User: How can an antibody grip a surface where greasy methionine, leucine and aromatic side chains lie among charged groups that are costly to bury unpaired? My target is a bacterial bile acid 7-alpha dehydratase, and my binder is an antibody Fv.

Target: MAFDLEAAEQIRQQKAKYCRYVDTKQFDAWEGIFKPDAKITFYNLDNSVMAEFNSIAELSAMSRRLFANAQTIHQTHNSEIEFKSATEATAIWSMEDWHIYAAKDGNPSKTMHGYGFYHEKWERINNDWRLARLELRRNILTYT

Starting Fv: VH: EVQLVQSGAEVKKPGASVKVSCKASGYFTYAEYIYWVRQAPGQGLEWIGEIQPAFKIINFNEKFKSRATLTVDTSTSTAYLELSSLRSEDTAVYYCARLALEIYWGQGTLVTVSS VL: DIQMTQSPSSLSASVGDRVTITCKASQNIYRVVAWFQQKPGKAPKGLIRSSSVLNSGVPSRFSGSGSGTDFTLTISSLQPEDFATYYCQQGLFDFLTFGQGTKVEIK

The two are predicted to dock like this:
Amino acid sequence: MAFDLEAAEQIRQQKAKYCRYVDTKQFDAWEGIFKPDAKITFYNLDNSVMAEFNSIAELSAMSRRLFANAQTIHQTHNSEIEFKSATEATAIWSMEDWHIYAAKDGNPSKTMHGYGFYHEKWERINNDWRLARLELRRNILTYT
Amino acid sequence: EVQLVQSGAEVKKPGASVKVSCKASGYFTYAEYIYWVRQAPGQGLEWIGEIQPAFKIINFNEKFKSRATLTVDTSTSTAYLELSSLRSEDTAVYYCARLALEIYWGQGTLVTVSS
Amino acid sequence: DIQMTQSPSSLSASVGDRVTITCKASQNIYRVVAWFQQKPGKAPKGLIRSSSVLNSGVPSRFSGSGSGTDFTLTISSLQPEDFATYYCQQGLFDFLTFGQGTKVEIK
């Protein structure tokens, strides 16, 4: 089956929106990138599971709490997209993120800086591509 | 595996303060929270508040906000609850709980407030 | 403020019975519900997270279901060690709340 360049561009734009929405705290729009029942897993550097979310509601609830007093930037690049069918694709992204948590209540500012990969499953629903599975596997993670 | 070990039972007089410790195994990640919950004799579970240990993000049940202090020492992986201006109705078992991949509870700390 | 209302507040059952406990949230909490078991004099023990995901080491006779506002914990064949109090909890909005508990007693 031929590679669908238009669908690949749509997936790339959805992932770009993923990053911009979470980093600008547009959580309602960010949730709309996902299927409601999407499964999300974050891994530790040793490949053990750090956290698991069985819906975007769960991930978003954590992210809203975590980022309320933070500045973040997530960047993705080097996409590798594979179509399993007209309605199913996988994607791998190189990624970097930077989180700056403000000083508060006598506690100093803290930062988190990571590099790694997103491993994803995307599904087309009513001509929209939605994120069905997200794994974040950092190779480098620093706190300062 | 993951364990939470709390400090021992305390007996306090009205108006005093109590500080309960909760030592966790391992290091905290940014995806983890420590919850504090209490249970008065014969009653259900009551949430006091939470702390995100890596970045010290704190949320309280409004009922406790003026009297409770949540802290964490990341070098020892120990969380603390301090409750001031104690009253007899503060007599309860105080629990910490770690929300990470799975939910783990400490063994509980009985605090008795009596004259 | 999200209220979690459990039903029933207590029940009596025999070993081998199927037991169903319900929990109703005052507003949509999606699937963001946990269930806990507590025996007298013991700390609560986590059973289920995310409405239906069993914690490790929890027997398969425990199951959970529901989304939105209505949630269910089911014990398919009650065992002697299952006589306890059960709590539901929502915890991913600004304020954690527990249901009032359901005591499961020997008939």

Expert: It has to cover the nonpolar patches on these helices and strands while giving the charges partners or leaving them in water. All structures and binding effects here are computed, not measured. Numbering is sequential along each chain, with binder residues labelled heavy or light. Each step is compared with the reference, the best design so far.

User: What does light G91S do?

Expert: Light Gly91 hydrogen-bonds through its backbone to target Arg65. The edit is predicted to be deleterious. Serine only grazes Arg65 and the pose shifts: light Arg49 gains a salt bridge to target Glu58, but heavy Gln52 and Ile57 leave target Leu66, and light Tyr30 leaves target Ala57. The loop may need glycine's small size or flexibility.

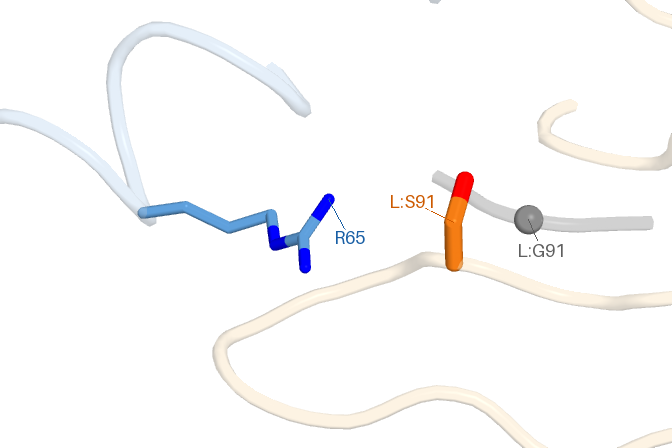
Light G91S beside target Arg65, with the old residue gray, the new one orange and the target blue. Here and below, any dashes link polar atoms that lie close in one sampled model; a bond that most other predictions lack is treated as absent in the text.

User: And heavy Y30E?

Expert: Heavy Tyr30 nestles against target Phe42, Met50, Leu66, Met112 and Arg138, hydrogen-bonding to that arginine. Glutamate is predicted to be strongly deleterious. No reliable pose emerges, probably because a charge replaces a ring in largely hydrophobic surroundings.

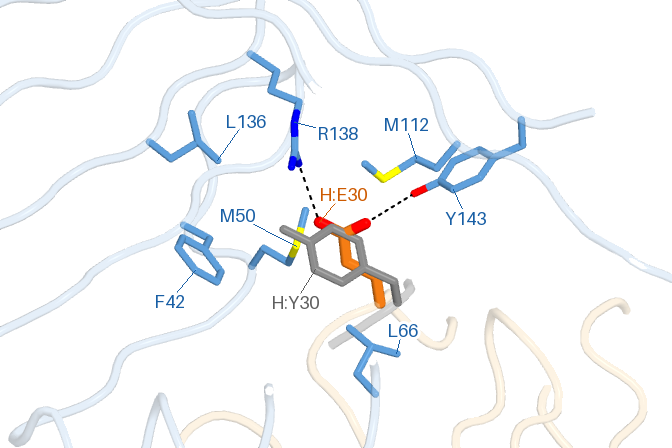
Heavy Y30E among target Phe42, Met50, Leu66, Met112 and Arg138.

User: What about heavy E50L?

Expert: Heavy Glu50 forms a salt bridge with target Arg65. The predicted effect is strongly deleterious, and the binding mode becomes uncertain. Leucine likely leaves the arginine's charge uncompensated.

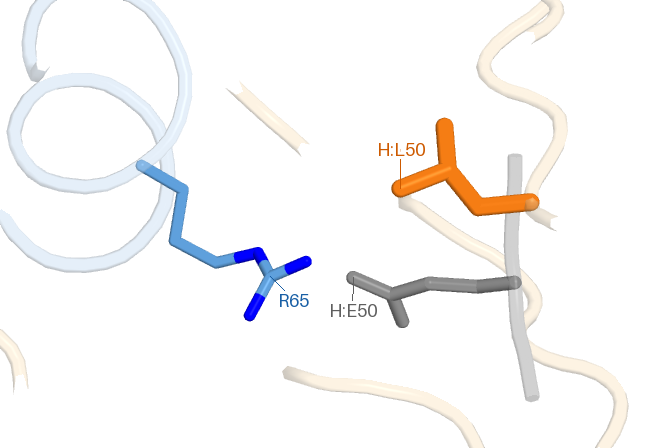
Heavy E50L beside target Arg65.

User: How does light V53Q fare?

Expert: Light Val53 just brushes target Asn54. This step is predicted to be strongly deleterious. The Fv cannot be placed with confidence, which so slight a contact does not explain.

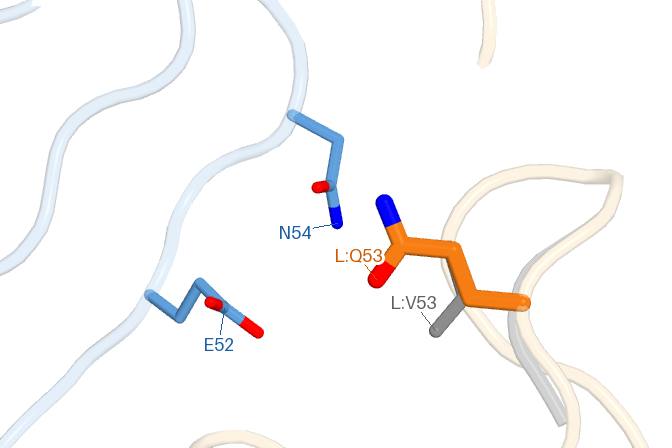
Light V53Q laid onto the reference pose, near target Glu52 and Asn54.

User: What happens with heavy Y30D?

Expert: This replaces the tyrosine lying between target Met50, Met112, Arg138 and their neighbours. Aspartate is predicted to be strongly deleterious, with no dependable pose. Neither acid seems able to replace the ring's packing, despite the nearby arginine.

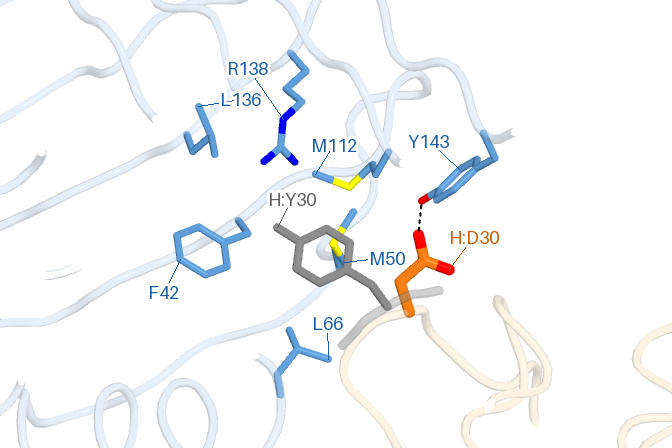
Heavy Y30D among target Phe42, Met50, Leu66, Met112 and Arg138.

User: And heavy Y35R?

Expert: Heavy Tyr35 makes glancing contact with target Arg65. The edit is predicted to be deleterious, so the starting design remains the reference. The new contacts are uncertain, though repulsion between the arginines is plausible.

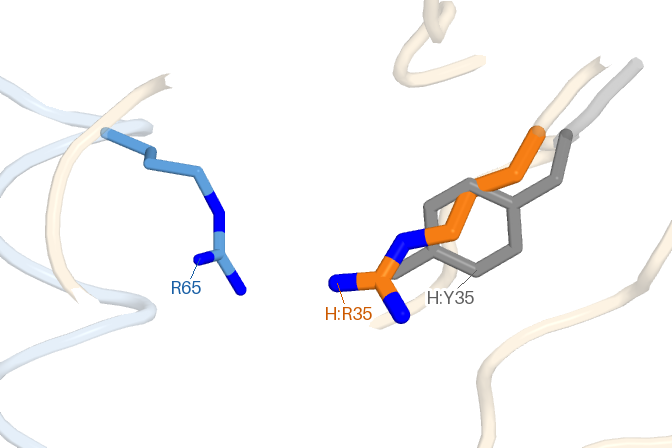
Heavy Y35R near target Arg65.

User: What does heavy L101V do?

Expert: Heavy Leu101, in CDR-H3, rests against target Glu52. Valine is predicted to be beneficial and enters the reference. It packs against target Val49, perhaps a better partner for a compact nonpolar side chain than a glutamate.

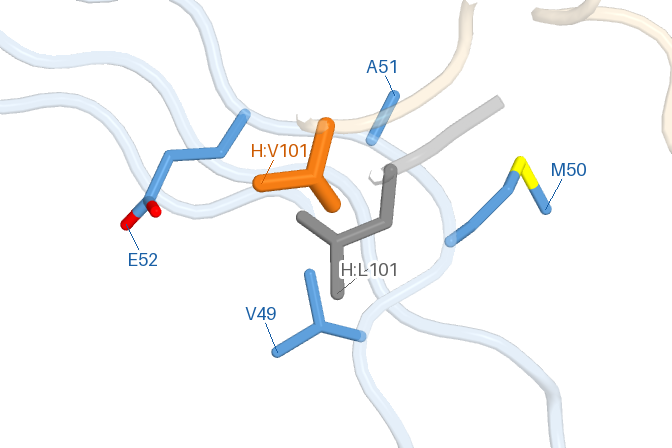
Heavy L101V along target Val49, Met50, Ala51 and Glu52.

User: How about heavy F55L?

Expert: Heavy Phe55, in CDR-H2, spans target Leu66, Tyr101, Lys110, Met112 and Tyr143. Leucine is predicted to be deleterious and is not kept. It loses target Met112, while heavy Tyr30 loses its packing against target Arg138. The patch probably needs the broader ring.

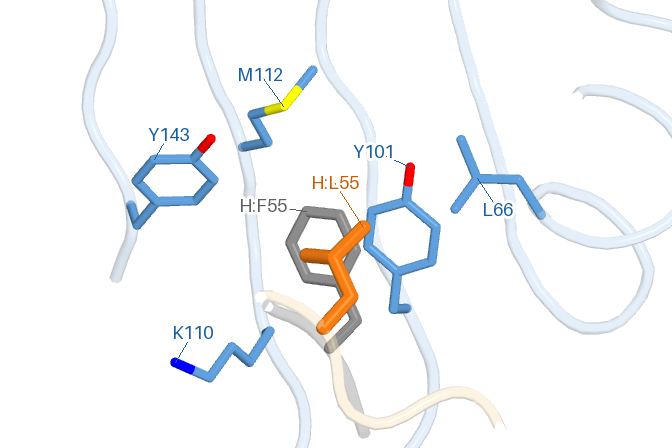
Heavy F55L among target Leu66, Tyr101, Lys110, Met112 and Tyr143.

User: And heavy A54V?

Expert: Heavy Ala54 scarcely reaches target Lys110. This edit is predicted to be strongly beneficial and is carried forward. Valine sits against target Tyr143, its extra carbons likely extending the hydrophobic contact beside heavy Phe55.

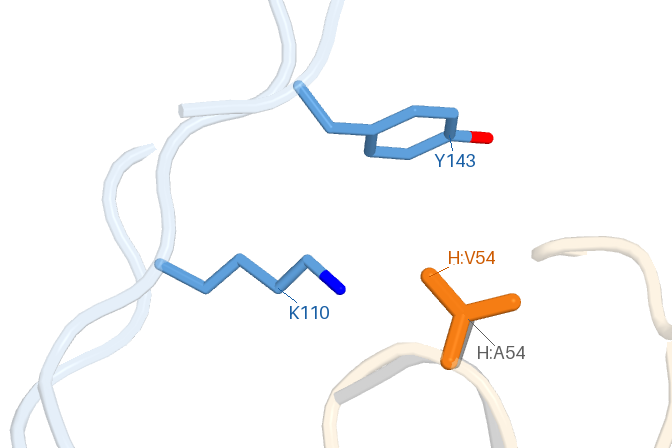
Heavy A54V with target Lys110 and Tyr143.

User: What comes of heavy N59D?

Expert: Heavy Asn59 lightly touches target Arg65. Predicted to be beneficial, aspartate joins the reference. It forms a salt bridge with Arg65, apparently adding a second charge partner alongside heavy Glu50 without adding bulk.

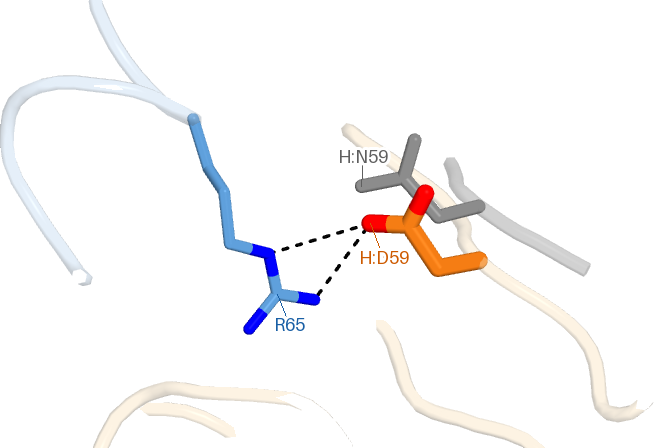
Heavy N59D beside target Arg65.

User: What does heavy F55L do on this reference?

Expert: Heavy Phe55 still covers the same patch, from target Leu66 to Tyr143. Here the edit is predicted to be strongly deleterious. Leucine holds only target Leu66 and Tyr101, losing Lys110, Met112 and Tyr143. The neighbouring heavy Val54 evidently cannot substitute for the ring's reach.

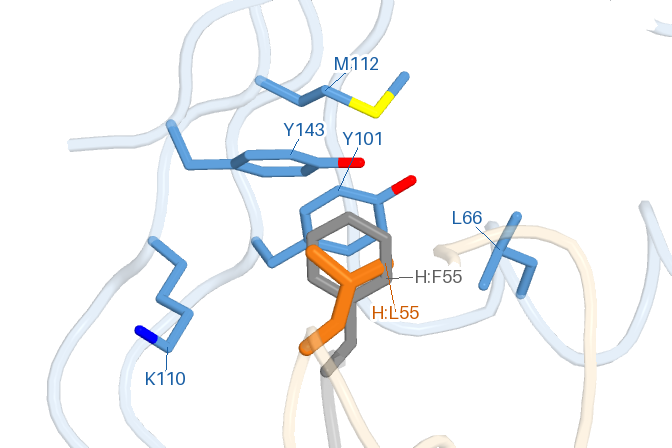
Heavy F55L with target Leu66, Tyr101, Lys110, Met112 and Tyr143.

User: And heavy I58L?

Expert: Heavy Ile58 has no consistent target contact. The swap is predicted to be neutral, so the reference stands. Leucine skims target Asp105, while heavy Tyr30 gains packing against target Leu66 and light Asp94 against target Arg65. These adjustments seem to add little.

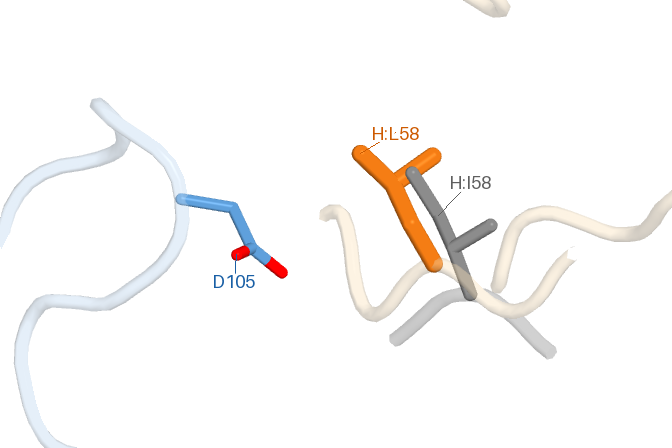
Heavy I58L near target Asp105.

User: What about light D94E?

Expert: Light Asp94 leans on target Ala61. Glutamate is predicted to be neutral and is not adopted. It grazes target Ala61 and Arg65 without forming a salt bridge, which may be why the extra length gains nothing.

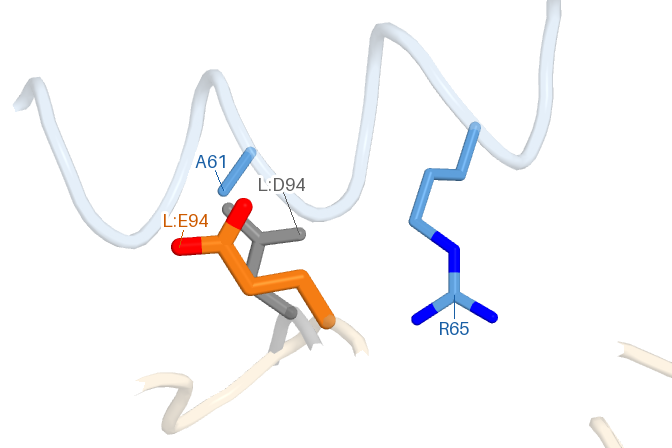
Light D94E with target Ala61 and Arg65.

User: How does light V53E fare?

Expert: Light Val53 still lies at the fringe of target Asn54. The predicted effect is neutral, and valine stays. Glutamate keeps the same faint contact. Since it is tolerated, size or polarity alone cannot explain the glutamine result.

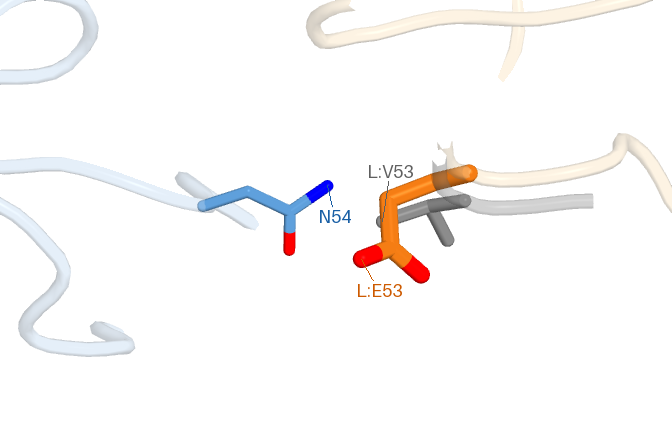
Light V53E near target Asn54.

User: And light Y30R?

Expert: Light Tyr30 lies against target Ala57. This step is predicted to be deleterious. Arginine keeps that contact and forms salt bridges with target Asp28 and Glu31, but approaches target Arg64. Heavy Tyr33 gains a hydrogen bond to the backbone of target Leu66, while light Ser50 loses its hydrogen bond and packing with target Asn54. That loss and the repulsion from Arg64 may outweigh the gains.

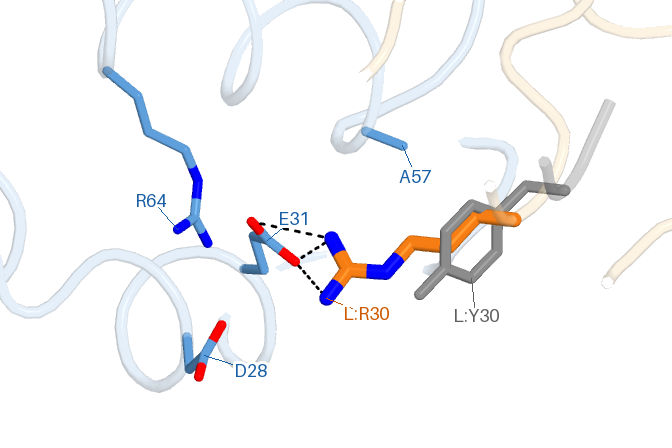
Light Y30R among target Asp28, Glu31, Ala57 and Arg64.

User: Which design is best overall?

Expert: The one carrying heavy A54V/N59D/L101V, with the light chain unchanged. Together these edits are predicted to be strongly beneficial relative to the start, and the interface is modelled with confidence.

Final Fv: VH: EVQLVQSGAEVKKPGASVKVSCKASGYFTYAEYIYWVRQAPGQGLEWIGEIQPVFKIIDFNEKFKSRATLTVDTSTSTAYLELSSLRSEDTAVYYCARLAVEIYWGQGTLVTVSS VL: DIQMTQSPSSLSASVGDRVTITCKASQNIYRVVAWFQQKPGKAPKGLIRSSSVLNSGVPSRFSGSGSGTDFTLTISSLQPEDFATYYCQQGLFDFLTFGQGTKVEIK

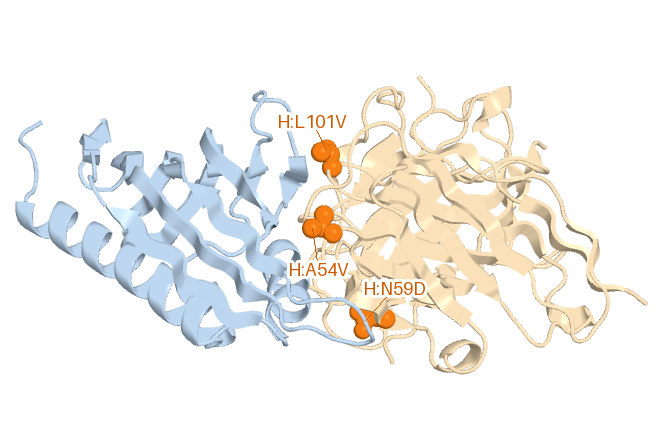
The final complex, with the target pale blue, the binder pale orange and the side chains of heavy A54V/N59D/L101V as orange spheres.

User: So what does this target want from a binder?

Expert: The predictions favor aromatic rings on the hydrophobic surface: heavy Tyr30 against target Phe42, Met50, Met112 and Arg138, and heavy Phe55 reaching from target Leu66 to Tyr143. Compact nonpolar side chains complete the fit, with heavy Val54 on target Tyr143 and heavy Val101 settling on target Ala51 and Glu52 in the final model. Target Arg65 is best met by acids, heavy Glu50 and Asp59, with light Gly91 preserved nearby.

They disfavor acids at heavy position 30, leucine at heavy 50 or 55, serine at light 91, and added arginines near target Arg64 or Arg65. Glutamine at light 53 is also disfavored, for reasons the contacts leave open.